Nanobody binding to a bacterial Mrr restriction endonuclease-like protein

The target was a bacterial Mrr restriction endonuclease-like protein, possibly a single domain of it. Its binding site was mostly helical, with aromatic side chains set among polar and charged ones.

Target sequence: MNNKKYYIWQLASFLASHNMKMSGEELAEHLNRNNFLTNYGTTYQGGRGTYKLIKETWKWVQEDLNLSDEAEKIANSFVKPDGTYAYQ

Starting binder, a 120-residue nanobody (VHH): EVQLVESGGGLVQPGGSLTLSCAASGFTFSYDTMAWYRQAPGKKRELVAGIFSGGSTFYDDSVKGRFTISRDNAKNSVYLQMNSLRAEDTAVYYCARFSANPRTGYHEVWGQGTLVTVSS

A model of the two together, with the target as the first chain:
């Protein structure tokens, strides 16, 4: 469980440092290519399957770790097709 | 504290090859992105190649097909195989590590650099 959250956090930080963003669809493809599977051991099926993971990672960093600047990177690095941030 | 030490730079003729190594020391998390950057005289430092902790790689278009990044997590090392070198590849090459830490947040660690000179 925490392995995927750590991965999302460091990925978001890398994206932020390079002024890059990733759609939920791109994140799903990225996770699959890097062997980060769902809790059922299956591949991510499209971008919607990643939004819960992004939200849980944001919540963990913001609320449990009290690292607001870091949580902002997570919130701003992933976008939905309509241009809104994926964890919303 | 993580420290990065690059090695393997040197003088090489056009068309030649070099392998750069970057050894990490200190405590390392397995969830990081490792990358090579280069800075030529009078230019800004630019991203060359990177490798995510899960093994996926990315390359600047100018080196794609000529350079290969790889990592060995057991040795805490990342490598850059450079083939078909050109004069324009002359630069100081830097290894960098990007990670997240629950205590302090985002970390960037940089090595001191290794010089690659491609000249006749």
């Amino acid at each position: 469980m925490n392995n995927k959250k750590y991965y999302i956090w460091q990925l978001a930080s890398f994206l932020a440092s390079h002024n890059m963003k990733m759609s939920g669809e791109e994140l799903a493809e990225h996770l699959n290519r890097n062997n980060f599977l769902t809790n059922y051991g299956t591949t991510y099926q499209g971008g919607r399957g990643t939004y819960k993971l992004i939200k849980e990672t944001w919540k963990w960093v913001q609320e449990d770790l009290n690292l607001s600047d870091e949580a902002e990177k997570i919130a701003n690095s992933f976008v939905k097709p309509d241009g809104t941030y994926a964890y919303q | 504290e993580v420290q990065l030490v690059e090695s393997g730079g040197g003088l090489v003729q056009p068309g030649g090859s070099l392998t750069l190594s970057c050894a990490a020391s200190g405590f390392t998390f397995s969830y990081d992105t490792m990358a090579w950057y280069r800075q030529a005289p009078g230019k800004k430092r630019e991203l060359v190649a990177g490798i995510f902790s899960g093994g996926s790689t990315f390359y600047d278009d100018s080196v794609k097909g000529r350079f290969t990044i790889s990592r060995d997590n057991a040795k805490n090392s990342v490598y850059l195989q450079m083939n078909s070198l050109r004069a324009e590849d002359t630069a100081v090459y830097y290894c960098a590590r990007f990670s997240a830490n629950p205590r302090t947040g985002y970390h960037e660690v940089w090595g001191q650099g290794t010089l690659v000179t491609v000249s006749s």

All structures and outcomes here were computed predictions, and none was tested experimentally. Residues are numbered sequentially along each chain, not by an antibody scheme.

At the start, the binder's CDR1 lay against target Asn3, Tyr6, Tyr7, Gln10, Phe14 and Phe36, and CDR2 against Leu11, Phe14, His30 and Asn34. CDR3 followed the target from Tyr6 to His18 and also reached Leu65 and Glu70. Each trial mutated the best design so far, called the reference, and was compared with it.

Trial 1. N101L appeared to impair predicted binding severely. Asn101 in the binder's CDR3 had only grazed target Trp9, yet with leucine the binder could not be placed confidently. So slight a contact did not explain the loss, though the loop may have needed a small polar residue to hold its shape.

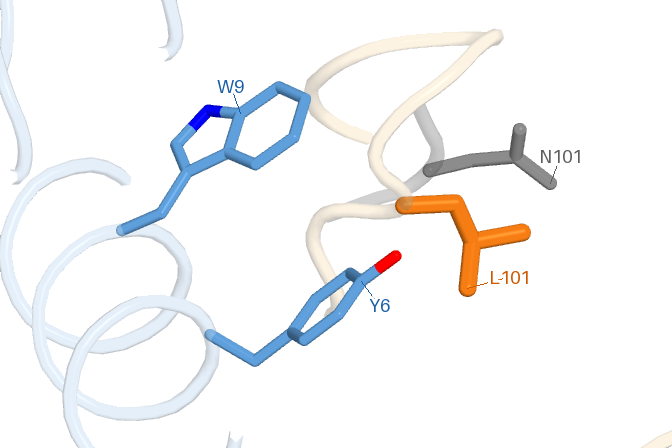
N101L laid onto the earlier design's pose, with the old side chain in gray, the new one in orange, and target Tyr6 and Trp9 in blue. These views use one predicted model apiece and draw its polar contacts as dashes; a bond that most other predictions lack is treated as absent in the text.

Trial 2. N101D was tried, and modelled binding held steady. Like the asparagine, binder Asp101 only brushed target Trp9. The two side chains are close in shape and both polar, which suggested that these properties mattered more here than charge. The reference kept Asn101.

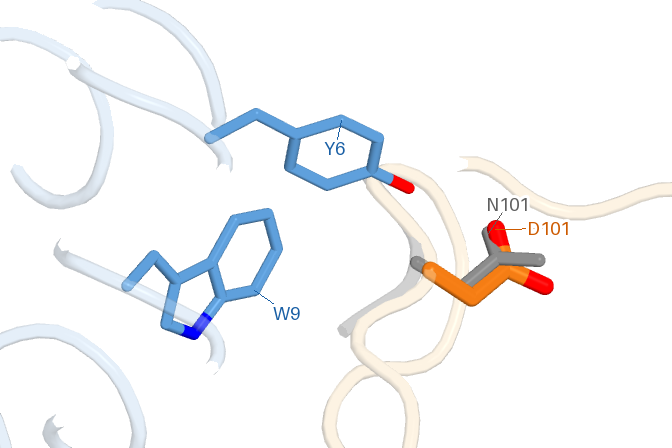
N101D beside target Tyr6 and Trp9.

Trial 3. The predicted effect of Y31Q was unfavorable for binding. Tyr31 in the binder's CDR1 had hydrogen-bonded to target Asn3 and rested against Asn3, Tyr6, Tyr7 and Phe36. The glutamine variant gave no reliable pose. Glutamine can form hydrogen bonds, but probably could not replace a broad ring on this aromatic patch.

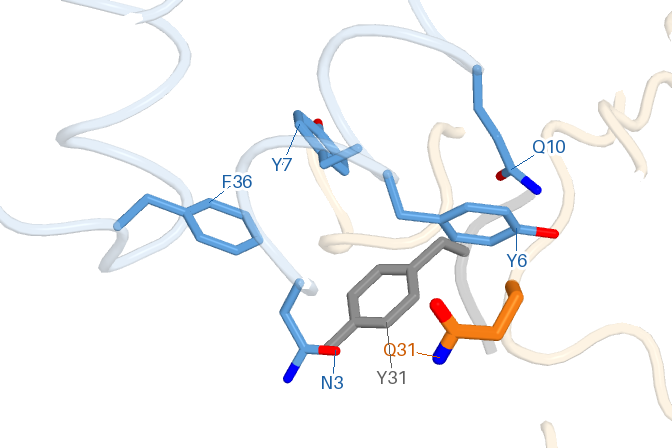
Y31Q with target Asn3, Tyr6, Tyr7, Gln10 and Phe36.

Trial 4. The T33S variant was predicted to bind more weakly than the reference. Binder Thr33, in CDR1, had hydrogen-bonded to target Gln10 through both side chain and backbone while leaning on Phe14. With serine, the binder's placement was uncertain. Serine keeps the hydroxyl but lacks the methyl group, which may have supplied packing and helped orient that hydroxyl.

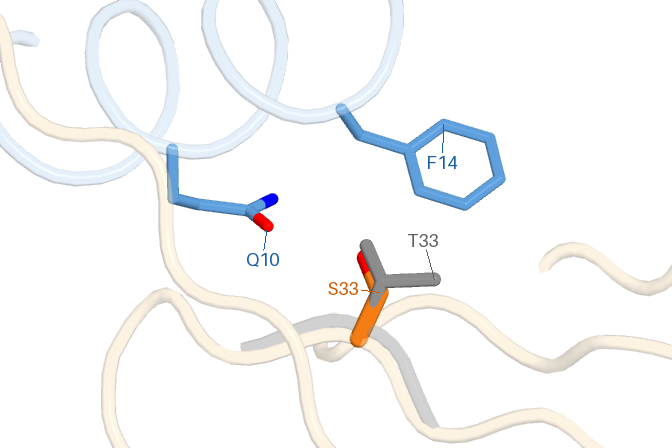
T33S laid onto the earlier design's pose, near target Gln10 and Phe14.

Trial 5. For this binder, F52H was neutral in predicted binding. Phe52 in CDR2 had nestled against target Leu11, Phe14 and His30. The variant adopted a different pose, in which His52 met target Trp9 and Glu70 and hydrogen-bonded to Ser13. The tie therefore did not show that histidine suited the original, largely hydrophobic patch. Phe52 was retained.

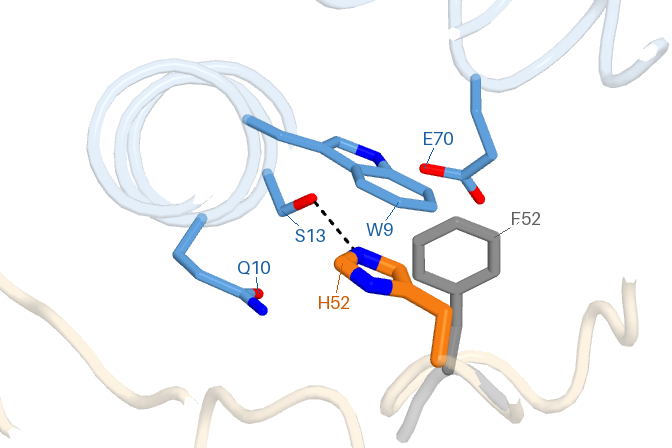
F52H with the old binder laid onto the new pose, near target Trp9, Gln10, Ser13 and Glu70.

Trial 6. Under Y106S, the interface was predicted to become stronger. Tyr106 in the binder's CDR3 had lain against target Ser13 and Ser17, with a hydrogen bond to Ser17 and a backbone one to Glu70. Ser106 kept the backbone bond and formed hydrogen bonds to target Ser13, Glu70 and Lys73, so a short hydroxyl side chain seemed to fit this polar cluster better. Elsewhere, binder Leu47 gained contact with target Phe14 and His18, and binder Tyr31 gained a backbone bond to Gln10 but lost its bond to Asn3 and its packing against Tyr6. Binder Ser56 lost its bond to target Asn34. Y106S was carried forward.

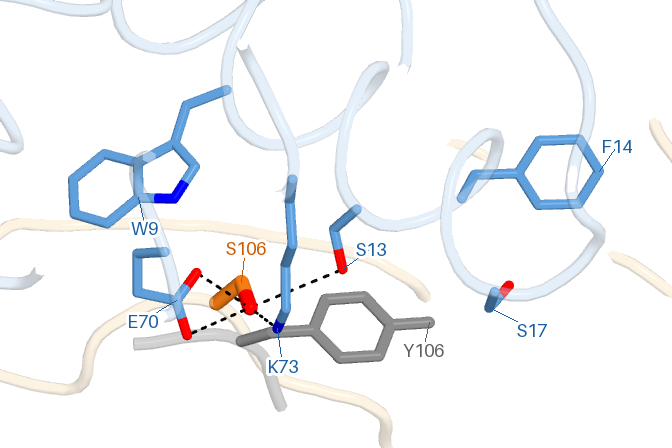
Y106S among target Trp9, Ser13, Phe14, Ser17, Glu70 and Lys73.

Trial 7. A100V appeared to improve binding in the model. In the binder's CDR3, valine sat against target Trp9 and Gln10 just as alanine had, and its two extra methyl groups probably filled the space more fully. Binder Tyr31 also regained its hydrogen bond to target Asn3, and binder Phe98 picked up contact with His18. This variant became the reference.

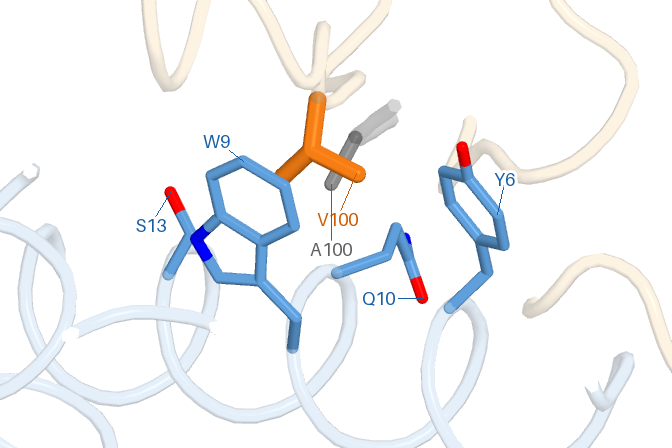
A100V with target Tyr6, Trp9, Gln10 and Ser13.

Trial 8. When R103F was tried, computed binding stayed about level. Arginine and phenylalanine at this binder CDR3 position each only skimmed target Leu67. The side chain apparently lay too far out for either a charge or a ring to matter, and Arg103 stayed.

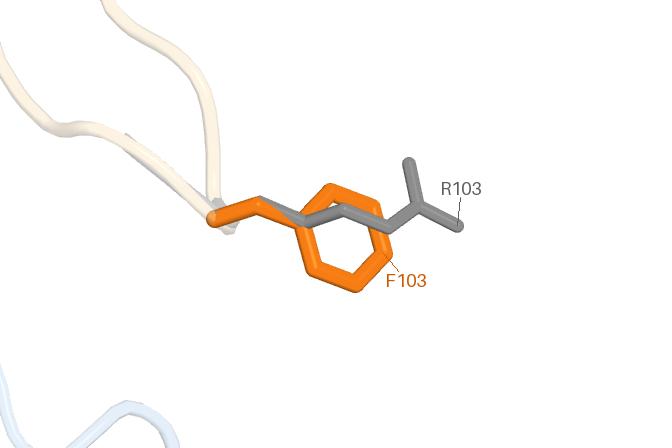
R103F, with no target residue close enough to be drawn.

Trial 9. The predicted effect of S106T was neutral for binding. Binder Thr106 preserved the serine's hydrogen bonds to target Ser13, Glu70 and Lys73 and added packing against Ser13. This supported the idea that a hydroxyl close to the backbone was what counted, with the methyl merely tolerated. The reference kept Ser106.

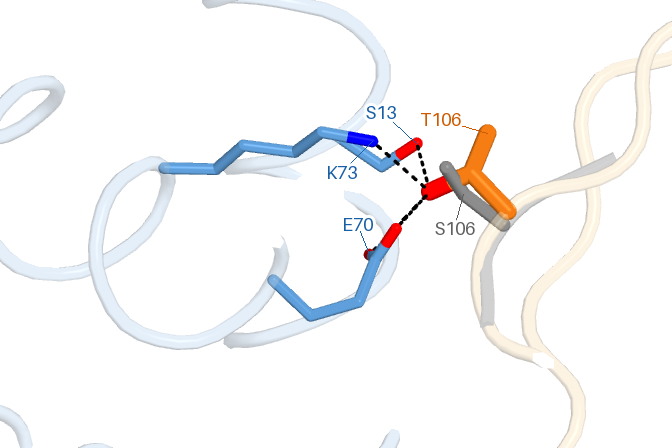
S106T beside target Ser13, Glu70 and Lys73.

Trial 10. The G54M variant's modelled binding was on par with that of the reference. Gly54 in the binder's CDR2 had scarcely reached target Tyr7 and Asn34, whereas methionine lay against both and against Phe36. Target Gln10 also gained packing from binder Tyr31 and a backbone hydrogen bond from binder Phe98. The cost of ordering a flexible side chain may have offset these additions. G54M was not kept.

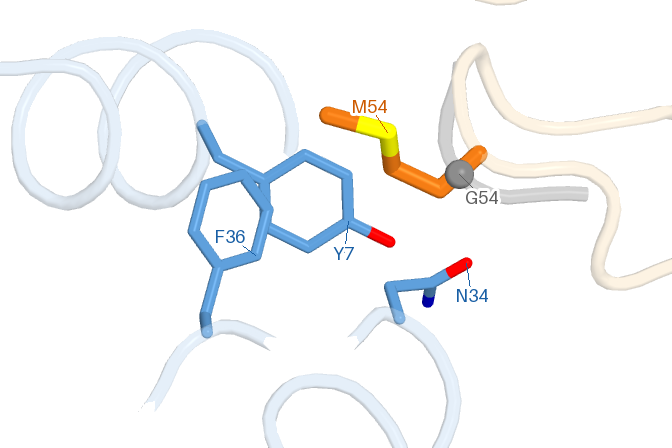
G54M with target Tyr7, Asn34 and Phe36.

Trial 11. For this binder, P102A made little difference to predicted binding. Alanine in CDR3 retained the proline's contacts with target Tyr6 and Leu65, although binder Leu47 lost its packing against target His18. The rigid proline ring seemed dispensable, but with no gain the reference was unchanged.

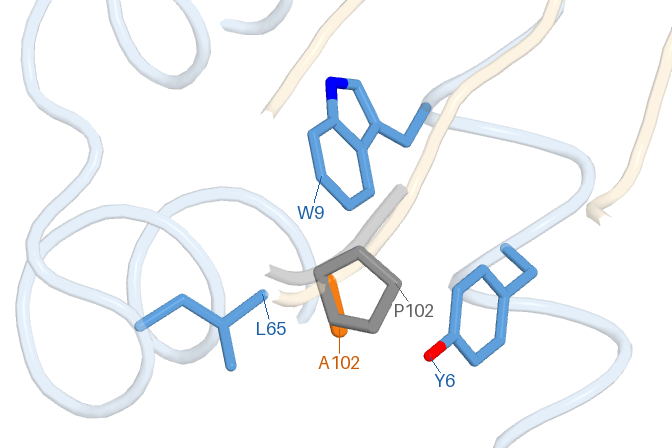
P102A near target Tyr6, Trp9 and Leu65.

Trial 12. Under T33P, the modelled interface became weaker. Binder Pro33 touched target Gln10 but lacked the threonine's hydrogen bond to it and its contact with Phe14. Binder Ser56 gained a hydrogen bond to target His30, and binder Phe58 reached Leu11 and Met22. These gains apparently did not make up for losing both roles of the threonine.

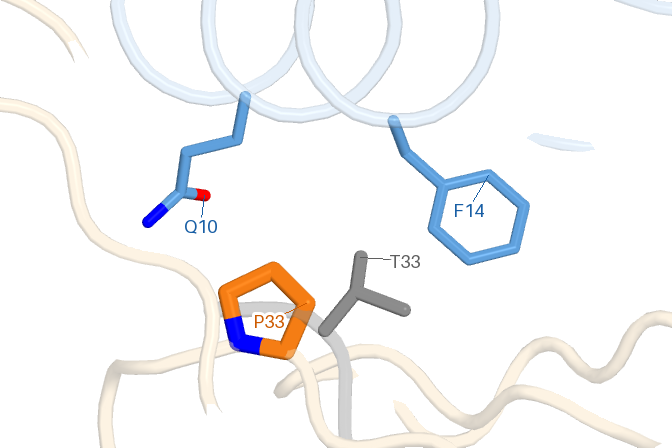
T33P beside target Gln10 and Phe14.

Trial 13. G105N appeared to impair computed binding greatly. Gly105 in the binder's CDR3 had lightly touched target Trp9, Leu67 and Glu70, while asparagine pressed against Glu70. Binder Phe98 gained a backbone bond to target Gln10, and binder Pro102 gained contact with Trp9, so the contacts did not account for the decline. The position may have been cramped, or may have required backbone angles that favor glycine.

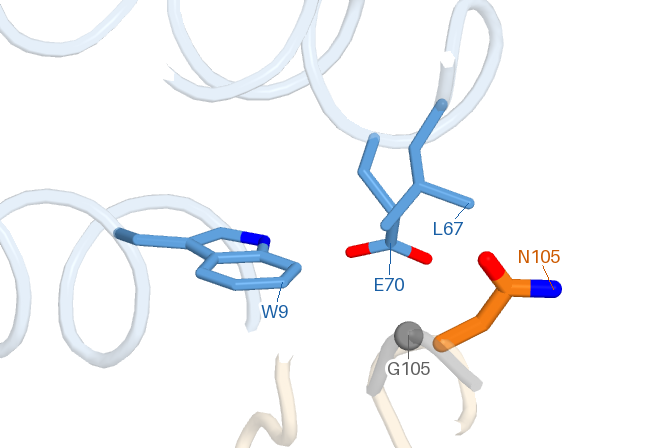
G105N with target Trp9, Leu67 and Glu70.

Trial 14. G105S was tried, and predicted binding dropped sharply. Binder Gly105 had sat beside target Trp9, Leu67 and Glu70, but serine there left no dependable pose to inspect. That even a small side chain was so costly pointed again to tight space or a glycine-dependent loop shape.

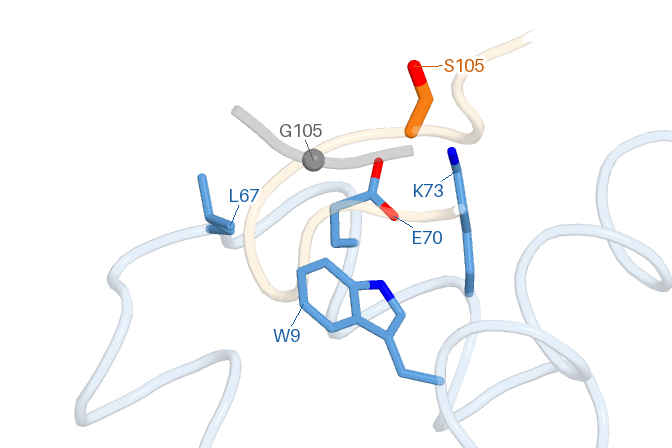
G105S laid onto the earlier design's pose, near target Trp9, Leu67, Glu70 and Lys73.

Trial 15. The predicted effect of G105Y was strongly unfavorable for binding. An aromatic ring could in principle have built on the glycine's faint contacts with target Trp9 and Leu67, but no convincing placement of the binder emerged. With small, medium and large replacements all faring badly, the likely problem was having any side chain here.

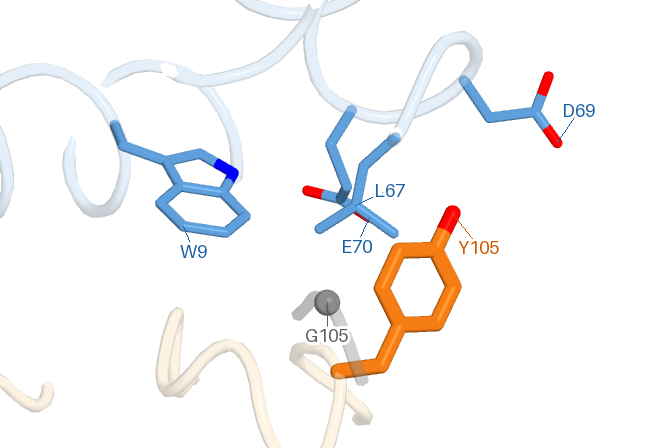
G105Y with target Trp9, Leu67, Asp69 and Glu70.

Trial 16. The S56G variant was predicted to bind more strongly than the reference. In the reference, Ser56 of the binder's CDR2 had hydrogen-bonded to target Asn34 through both backbone and side chain, and glycine kept only the backbone bond. Binder Phe98 gained a backbone bond to target Gln10, while binder Leu47 lost its packing against His18. Glycine's freedom may have let the loop settle more comfortably, though the contacts alone did not explain the gain. S56G was carried forward.

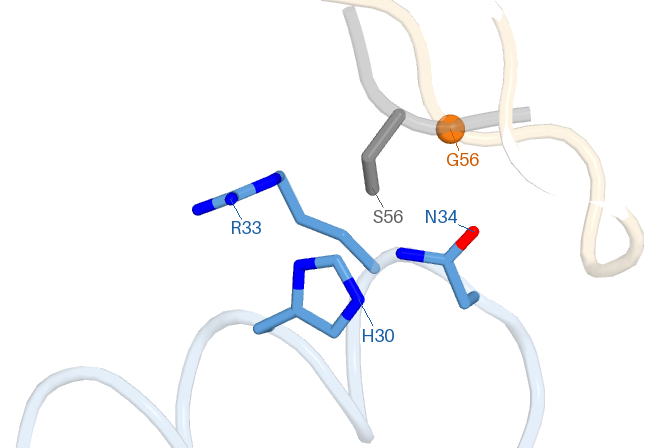
S56G near target His30, Arg33 and Asn34.

Trial 17. For this binder, F98Y hindered modelled binding. Tyr98 in CDR3 kept the backbone bond to target Gln10 and the packing against Phe14 and His18, and also reached Ser17. Its hydroxyl made no hydrogen bond to the target, so the penalty may have come from partly burying a polar group without a partner.

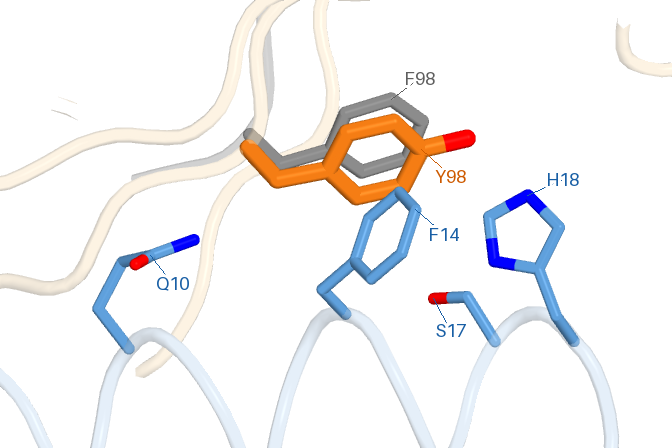
F98Y with target Gln10, Phe14, Ser17 and His18.

Trial 18. Under T33I, the interface was predicted to become much weaker. Binder Ile33 lay against target Gln10 and Phe14 but could not make the threonine's hydrogen bond to Gln10. Binder Phe52 also lost its packing against target Phe14, and backbone bonds from binder Gly55 to Asn34 and from binder Phe98 to Gln10 disappeared. The larger, nonpolar side chain probably disturbed the surrounding fit.

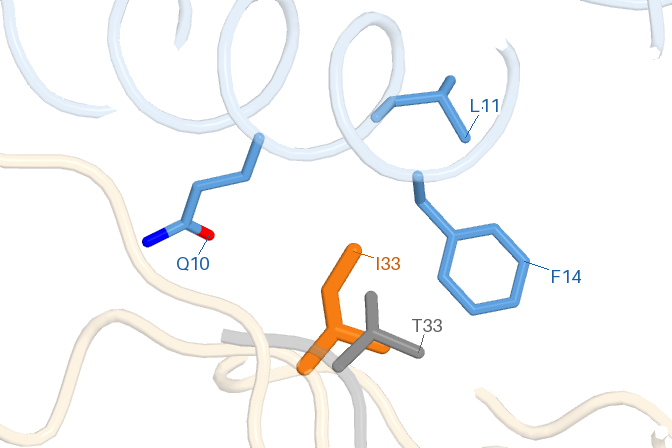
T33I beside target Gln10, Leu11 and Phe14.

Trial 19. P102G appeared to have no real effect on predicted binding. Binder Pro102 had rested on target Tyr6 and Leu65, whereas glycine made only glancing contact with them and with Trp9 and Leu67. Together with the alanine result, this suggested that packing here contributed little. Pro102 was retained.

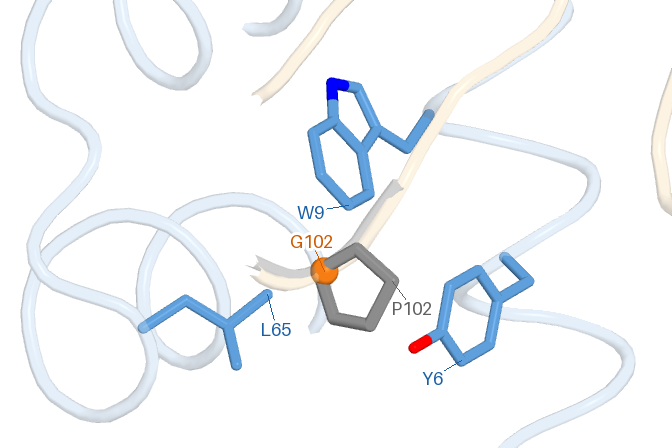
P102G near target Tyr6, Trp9 and Leu65.

The best design overall was Y106S/A100V/S56G, which had a confidently modelled interface and was predicted to bind far better than the starting nanobody.

Final sequence: EVQLVESGGGLVQPGGSLTLSCAASGFTFSYDTMAWYRQAPGKKRELVAGIFSGGGTFYDDSVKGRFTISRDNAKNSVYLQMNSLRAEDTAVYYCARFSVNPRTGSHEVWGQGTLVTVSS

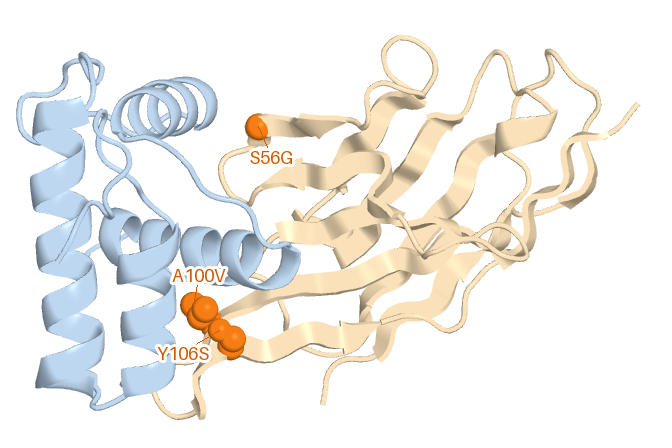
The whole final complex, with the target in pale blue, the binder in pale orange and the side chains that differ from the start as orange spheres.

The predictions favored a binder that surrounded target Phe14 with aromatic rings and hydrogen-bonded to target Gln10. Binder Phe52, Phe58 and Phe98 supplied the rings, while binder Thr33 served both purposes and outperformed serine, proline and isoleucine. Binder Tyr31 was preferred to glutamine against target Asn3 and Tyr6, and framework Tyr37, which was never varied, hydrogen-bonded to target His18. The predictions also favored valine over alanine at binder position 100 against target Trp9 and Gln10, serine or threonine at 106 facing target Ser13, Glu70 and Lys73, and glycine at 56, where the binder's backbone at 55 and 56 engaged target Asn34.

The binder changes to avoid, according to the predictions, were adding a side chain at Gly105, replacing Thr33, and placing leucine at 101 or tyrosine at 98. Binder positions 54, 102 and 103 tolerated the mutations tried without benefiting from them, and extra contacts alone were no guarantee of stronger predicted binding.